Mutating an antibody Fv against a bacterial glutaredoxin domain

The starting design was an antibody Fv that sat across a largely helical face of a bacterial glutaredoxin domain-containing protein. All structures and effects on binding described here were computed, not measured.

Target sequence: MAETAILYRMVLPDHTCPFGVRAKAMLESAGFDVDDRILRTRDEVEALEQQLGVETTPQIFIDGERIGGSDALERYLASVG

Starting design: VH: QVQLVQSGAEVKKPGASVKVSCKGSGYRFKVFFMHWVRQAPGQRLEWIGEIFVKLGHTKYNQKFKGRVTLTVDISASTAYMELSSLRSEDTAVYYCARSGLTLALDIWGQGTLVTVSS VL: DVVMTQSPLSLPVTPGEPASISCRSSQSLSYRHFPDGLNWYLQKPGQSPQLLIYGASNRASGVPDRFSGSGSGTDFTLKISRVEAEDVGVYYCMQFKQDPWTFGQGTKVEIK

In silico complex, binder last:
């Protein structure tokens, strides 16, 4: 019943990304099991962004499908099914 | 349709408290954040705080710390803002507004006028 | 607190002409790997504020493409390419990079 969400978010030595923290909280509140994939260096963040063709984090996948970044996840979670 | 509907206008005396309600409908209430913002006559908008609905975690503008309490009733899909020790400077329209991950206040309530007068 | 300063504070316009509103912050609103922490709202007469632009340059759902946002860091601009009568009201910029969230003074756009 609980779907898995893959969440890529950055936690750098000098700060934690607040958008990743909020994304994790919203996904958990919506009932997902969150696979929290933390990017710990600038190089790792840039590599993920290049692989996905994006300029932002966090990035979210649900049940193997790419949802996208913050605005895409917000729209996804806002839909009342 | 997504909407936020607030309780009606209030007239209060200095030193009293007020509790404004904000009922959300048309979306998953517990998944989002609720914010409160006020606008005194002729003044700019002023952020009061936010509450993460599911867990009740709050952040407050320090200006209001000690006088404001944000709460939610998830079963009623309703958020509340209580402001105590009212002063005439607290006369304003109080809005609730929803946010998600982008931190945009994308849905606003209709506003609740609170008048504090002797 | 981050101080948000708008100019002009009053902007009379002729319908069909462009309009431009400046918003400056006392501190940088830039994030690494996220849009700048700056939103724009319109409060039409007698109404609640409504979201126009988020993350400095992204139009909210249902907002006409005559509205555009630009800028970064400390300097931001909202443009209306061709003002219509329904665009009258007070425009506010807002930052969310640092608590407390703070708004600009507002720019009142009105038809001449």

Binder residues carry the prefix H: for the heavy chain or L: for the light chain, and target residues have no prefix. Numbering is sequential along each chain rather than following an antibody scheme.

At the centre, target Arg22 formed a salt bridge with H:Glu50, hydrogen-bonded to H:Ser99 and lay against H:Phe33 and H:Leu103. In CDR-H1, H:Val31 and H:Phe32 covered Met26 and Leu77, while H:Leu101 and H:Thr102 of CDR-H3 reached the helix bearing Ser70 and Glu74. Light-chain aromatics gathered around Phe19, and CDR-L1 extended to Met10, Arg42 and Glu49. Each step mutated the current lead, meaning the best design so far, and was compared with it.

1. With H:Arg28Phe and L:His33Tyr in place, the binder was predicted to bind far worse, and the starting design was kept. L:His33 had fitted against Met10 and Val45 and hydrogen-bonded to Glu49, whereas H:Arg28 only grazed the target. Tyrosine may have been too large for the histidine's site, but the variant gave no reliable pose in which to check this.

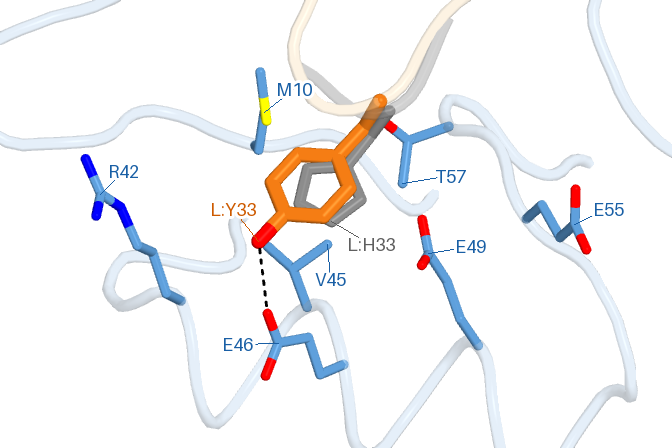
L:His33Tyr beside Met10, Val45, Glu49 and Thr57, with the old side chain gray, the new one orange and target residues blue. These views use one predicted model apiece and draw its polar contacts as dashes; the text follows the consensus of the predictions, so the two can differ.

2. The variant carrying H:Lys30Thr and H:Phe33Lys was computed to be much looser than the current lead and was dropped. It could not be placed with confidence. H:Lys30 had merely brushed Ser29, but H:Phe33 had rested on Arg22 and Met26, so trading that ring for a positive charge beside the arginine was the likelier cause.

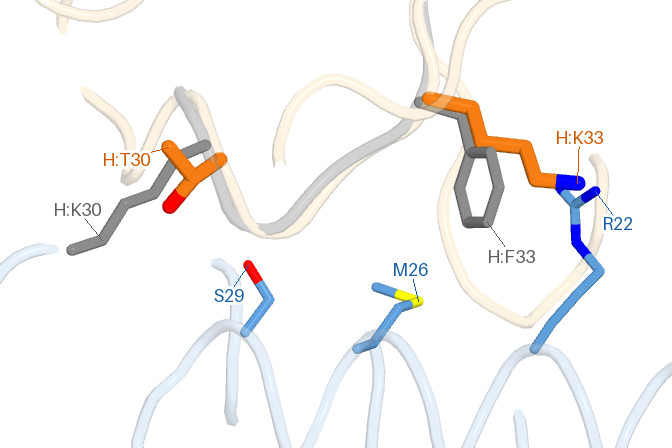
H:Phe33Lys and H:Lys30Thr laid onto the earlier design's pose, with Arg22, Met26 and Ser29.

3. Once the binder acquired H:Leu101Ser, the complex was expected to be far more stable, and this variant became the current lead. Leucine had contacted Phe19, Arg22, Ala23, Ser70 and Leu73. Serine gave up most of that packing but hydrogen-bonded to the backbone of Ser70 and Glu74, while L:Tyr31 and L:Phe34 gained contact with Met10. A small hydroxyl-bearing side chain apparently suited this spot against the helix better than a bulky hydrophobic one.

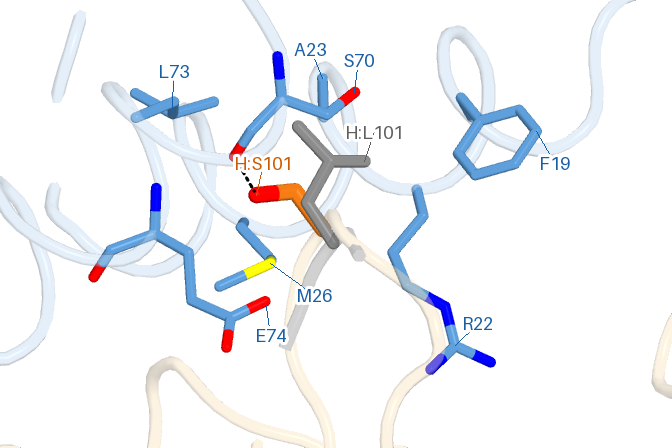
H:Leu101Ser among Phe19, Arg22, Ala23, Ser70, Leu73 and Glu74.

4. Applied together, H:Phe32Tyr and H:Leu103Glu were predicted to be strongly detrimental and were not kept. Tyrosine exchanged packing on Leu77 and Ala78 for hydrogen bonds to the target backbone, and glutamate added a salt bridge to Arg22 while staying against Phe19. Stripping water from polar groups is costly, and the new bonds may not have repaid that cost beside nonpolar surfaces.

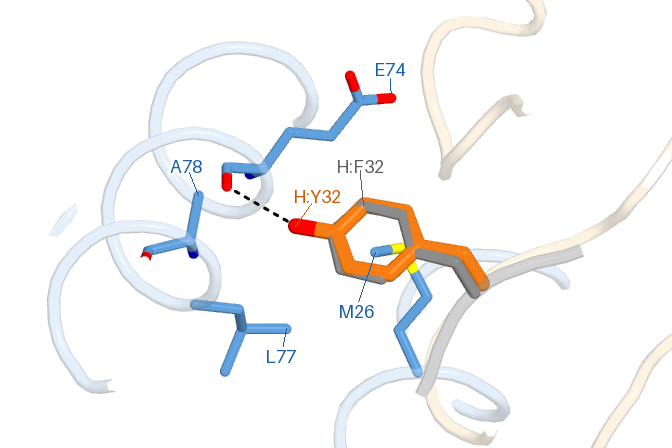
H:Phe32Tyr with Met26, Glu74, Leu77 and Ala78.

5. With H:Phe33Leu and L:Tyr31Lys in place, modelled binding was far worse, so the lead stood. H:Phe33 had lain on Arg22, and L:Tyr31 had touched Met10 and His15 and hydrogen-bonded to Arg42. No dependable pose emerged. Losing either ring, or bringing lysine near the positive Arg42, could have been responsible.

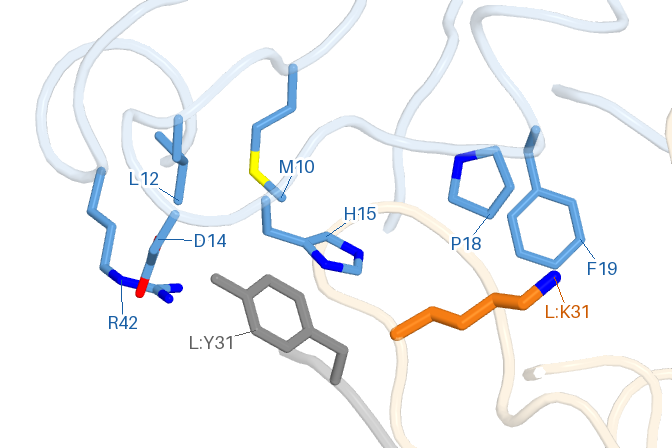
L:Tyr31Lys laid onto the earlier design's pose, near Met10, His15 and Arg42.

6. The H:Val31Trp and L:Pro35Phe variant was predicted to be far looser than the current lead and was discarded. Valine had nestled among Met26, Ser29, Ala30 and Leu77, and proline against Phe19 and Thr56. Large rings may have crowded these sites, and removing proline may have reshaped CDR-L1, but the model was too uncertain to tell.

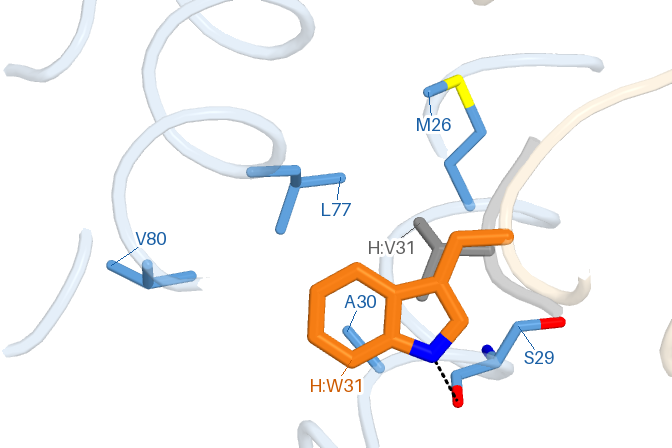
H:Val31Trp amid Met26, Ser29, Ala30 and Leu77.

7. After the binder acquired H:Arg28Trp and L:Tyr31Leu, the computed complex was much less stable, and neither was retained. Tryptophan lay on Ala30, Val80 and Gly81 but lost arginine's hydrogen bond to the Leu77 backbone. Leucine kept only a faint touch on His15, and neighbouring CDR-L1 residues let go of Pro18 and Thr56. The added heavy-chain packing seemingly could not offset these losses.

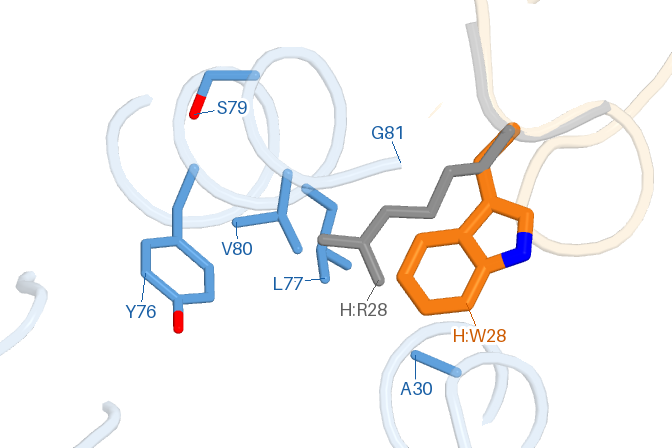
H:Arg28Trp near Ala30, Leu77, Val80 and Gly81.

8. Applied to this binder, L:Arg32Val and L:Trp101Tyr were predicted to be roughly neutral, leaving the lead unchanged. Valine replaced a salt bridge to Glu46 with packing against Met10 and His15, perhaps an even exchange. L:Trp101 had hardly reached Arg22, so little was lost when tyrosine made no lasting contact.

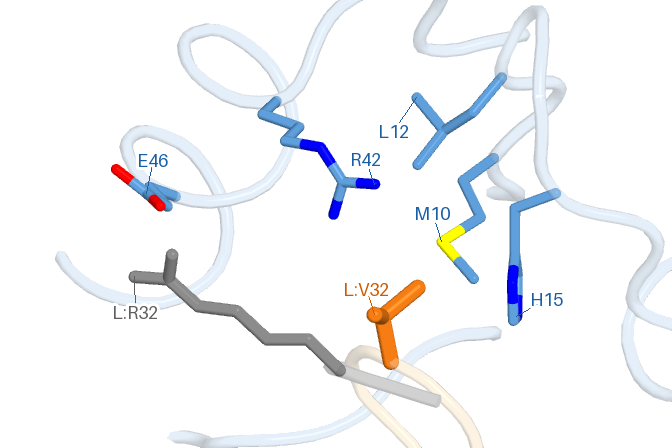
L:Arg32Val with Met10, His15, Arg42 and Glu46.

9. With H:Arg98Gly and H:Ser101Gly in place, the binder was expected to bind far worse, and the pair was rejected. No trustworthy pose was found. Glycine removed the H:Ser101 hydroxyl that had bonded to the target backbone. H:Arg98 had only skimmed Ala78 but may have supported CDR-H3, and the added glycines could have made that loop too flexible.

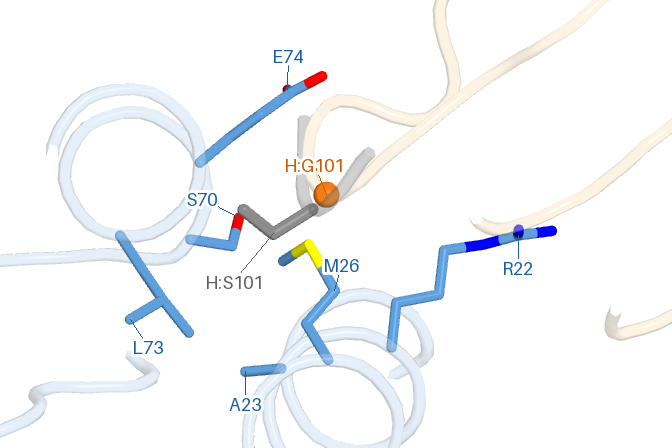
H:Ser101Gly beside Arg22, Ala23, Ser70 and Glu74.

10. The variant with H:Phe52Val and L:Tyr31His was computed to be on par with the current lead and did not replace it. Valine largely withdrew from Ala25, and histidine gave up Met10 and Arg42 but hydrogen-bonded to His15. Elsewhere, CDR-H3 lost hydrogen bonds to Arg22 while H:Phe33 spread onto Ala25 and Met26, so gains and losses plausibly balanced.

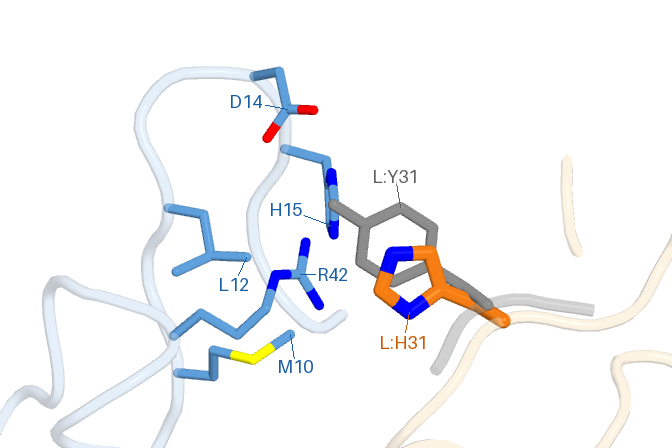
L:Tyr31His near Met10, Leu12, His15 and Arg42.

11. Once the binder acquired H:Arg28Met and H:Val31Thr, the predicted complex was far less stable, and both were set aside. Methionine could not reproduce arginine's hydrogen bond to Leu77, and threonine brought a hydroxyl to the mostly nonpolar site around Met26, Ala30 and Leu77. Without a credible pose, either explanation remained tentative.

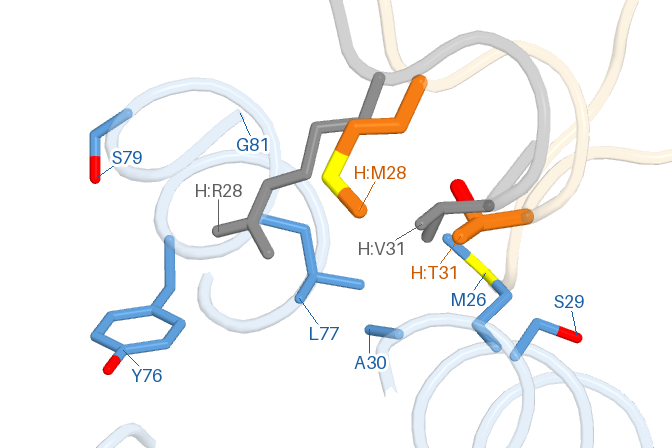
H:Arg28Met and H:Val31Thr with Met26, Ser29, Ala30 and Leu77.

12. Applied together, H:Lys54Gly and L:Arg32Glu were predicted to be beneficial, and both passed into the current lead. The charge reversal moved the light-chain salt bridge from Glu46 to Arg42. Glycine lost most of lysine's contact with Ser29, which now hydrogen-bonded to the backbone of H:Lys30, and H:Phe33 regained Met26. Pairing with Arg42 may have helped, although neither mutation was tested alone.

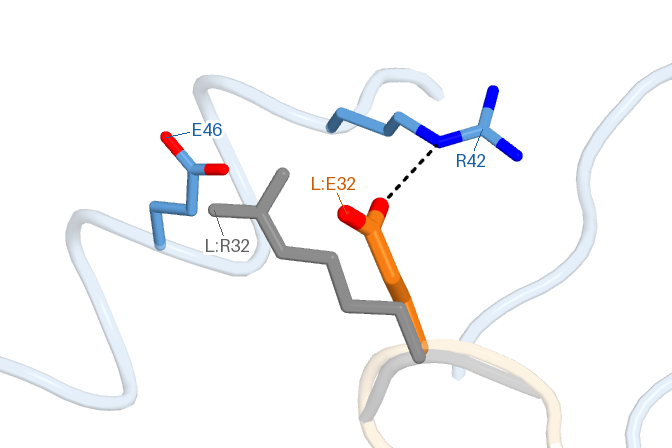
L:Arg32Glu with Arg42 and Glu46.

13. With H:Phe33Tyr in place, modelled binding was about the same, so phenylalanine stayed. The new ring still rested on Arg22, and H:Phe52 took over its contact with Met26. Given the poor predictions for pairs containing lysine or leucine here, this suggested a preference for an aromatic face against the arginine.

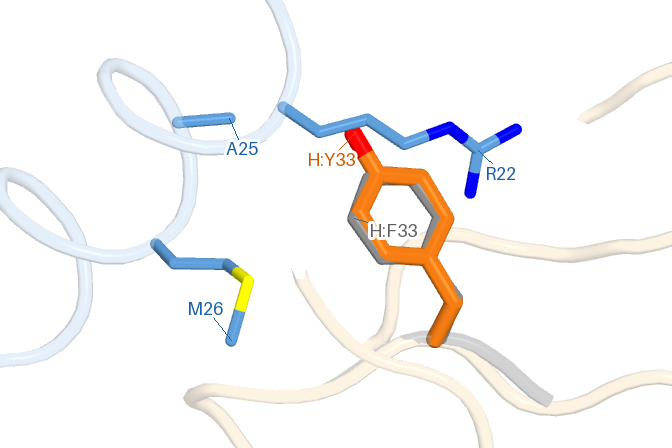
H:Phe33Tyr beside Arg22, Ala25 and Met26.

14. The H:Gly100Arg variant was predicted to be much looser than the current lead and was dropped. Glycine had made only glancing contact with Arg22, Met26 and Glu74. Arginine formed a salt bridge with Glu74, but H:Val31 lost Met26 and Leu77, and H:Phe32 also lost Leu77. Making room for the long side chain apparently cost more in CDR-H1 packing than the charge pair returned.

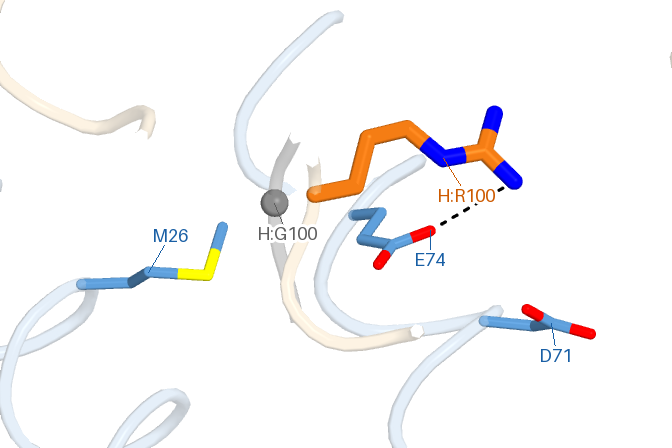
H:Gly100Arg with Met26, Asp71 and Glu74.

15. After the binder acquired H:Arg28Gly, the complex was expected to be about as stable as before, and the lead was unchanged. In this lead the arginine only brushed Ala30, Leu77 and Val80, and glycine scarcely reached Gly81. The side chain thus seemed dispensable, so its loss alone probably did not explain steps 1, 7 and 11.

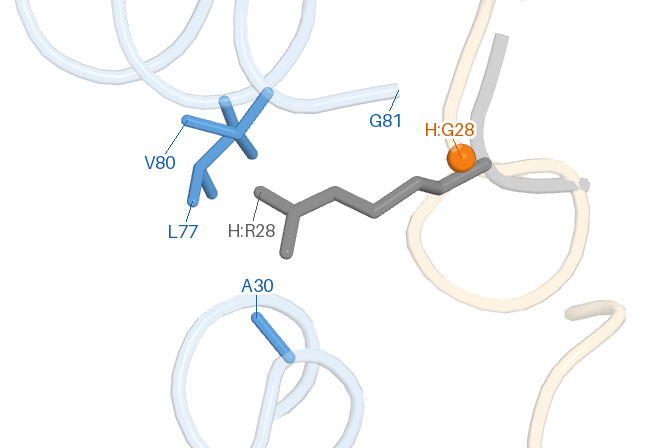
H:Arg28Gly near Ala30, Leu77, Val80 and Gly81.

16. Applied to this binder, L:Tyr31Asn and L:His33Lys were predicted to be highly detrimental and were discarded. Asparagine lost tyrosine's contacts with Met10, Leu12 and Arg42 and just grazed His15. Lysine formed salt bridges with Glu46 and Glu49 but lacked histidine's backbone-to-backbone hydrogen bond with Thr57. Again, new charge pairs seemed a poor substitute for a closely seated loop.

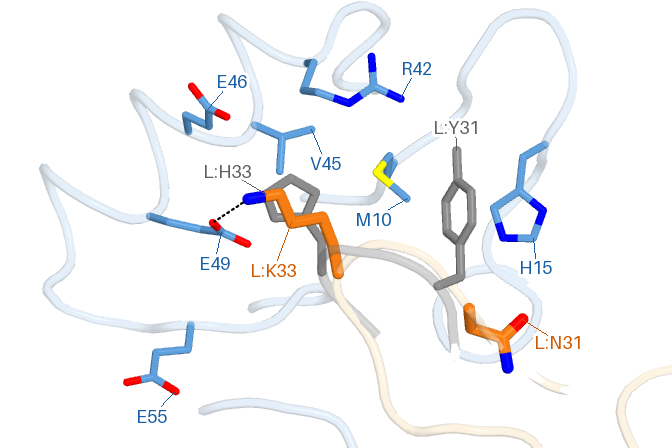
L:His33Lys and L:Tyr31Asn among Met10, His15, Arg42, Glu46 and Glu49.

17. With L:Tyr31Phe in place, computed binding was much the same, and tyrosine was retained. Lacking the hydroxyl, the ring lost its hydrogen bond to Arg42 and moved from Met10, Leu12 and His15 to Pro18 and Phe19. Together with step 10, this implied that the ring mattered more than that bond.

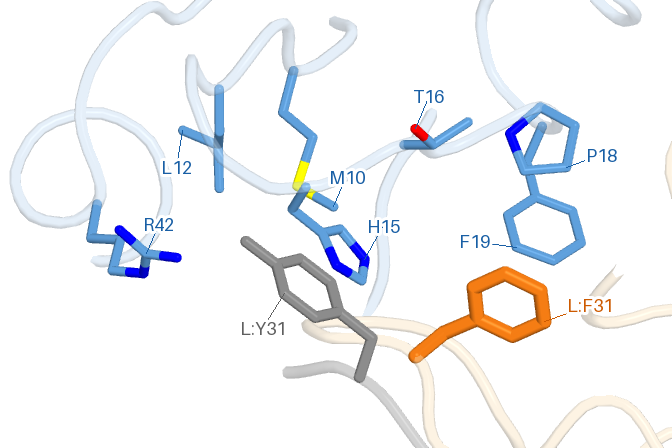
L:Tyr31Phe with Met10, His15, Pro18, Phe19 and Arg42.

18. The variant carrying H:Leu55Lys and L:Phe34Gly was predicted to be tighter than the current lead and replaced it. Leucine had made no consistent contact, whereas lysine formed a salt bridge with Glu28. Glycine surrendered phenylalanine's packing on Met10, Cys17 and Phe19, but L:Tyr31 settled onto Pro18 and Phe19. The gain could have come from the salt bridge, the rearranged CDR-L1 or both.

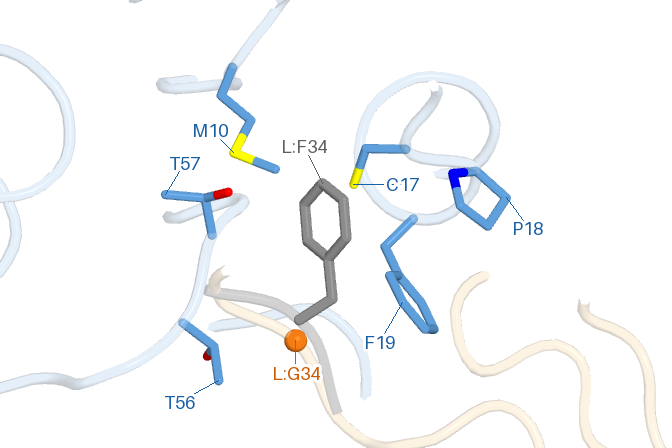
L:Phe34Gly near Met10, Cys17, Pro18, Phe19 and Thr56.

The best design of the series was that of step 18, which combined H:Leu101Ser, H:Lys54Gly, L:Arg32Glu, H:Leu55Lys and L:Phe34Gly. Its interface was modelled with confidence, and it was predicted to bind far better than the start.

Final design: VH: QVQLVQSGAEVKKPGASVKVSCKGSGYRFKVFFMHWVRQAPGQRLEWIGEIFVGKGHTKYNQKFKGRVTLTVDISASTAYMELSSLRSEDTAVYYCARSGSTLALDIWGQGTLVTVSS VL: DVVMTQSPLSLPVTPGEPASISCRSSQSLSYEHGPDGLNWYLQKPGQSPQLLIYGASNRASGVPDRFSGSGSGTDFTLKISRVEAEDVGVYYCMQFKQDPWTFGQGTKVEIK

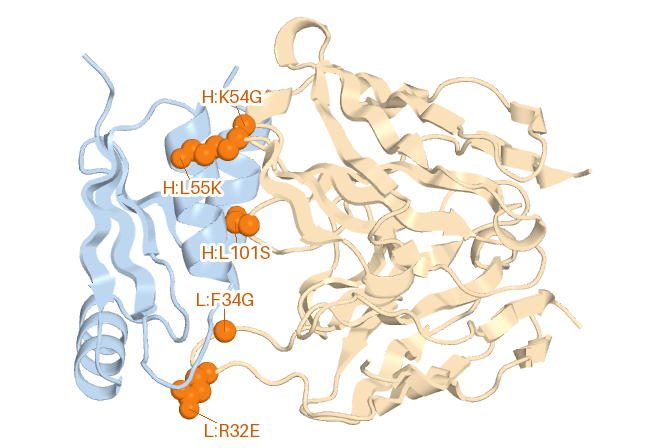
The whole final complex, with the target pale blue, the binder pale orange and side chains that differ from the start as orange spheres.

Against this target, the predictions most clearly favored a small hydrogen-bonding side chain at H:101, where serine met the backbone of Ser70 and its neighbour H:Thr102 bonded to Glu74. Every lead enclosed Arg22 with the acidic H:Glu50, the aromatic H:Phe33 and the nonpolar H:Leu103, and covered Met26 and Leu77 with H:Val31 and H:Phe32. In the light chain, the predictions favored a ring at L:31 and keeping L:His33 against Met10, Glu49 and Thr57. Complementary charges, with L:Glu32 facing Arg42 and H:Lys55 facing Glu28, accompanied predicted gains, though each arrived with a mutation to glycine.

The predictions argued directly against leucine at H:101 and arginine at H:100, where bulk appeared unwelcome. Less directly, because the mutations came in pairs, they disfavored removing the rings at H:33 or L:31, enlarging H:31, adding polar groups to the nonpolar contacts and adding glycines to CDR-H3. They gave no support to buying a salt bridge at the expense of the packing on Met26 and Leu77 or the backbone bond to Thr57.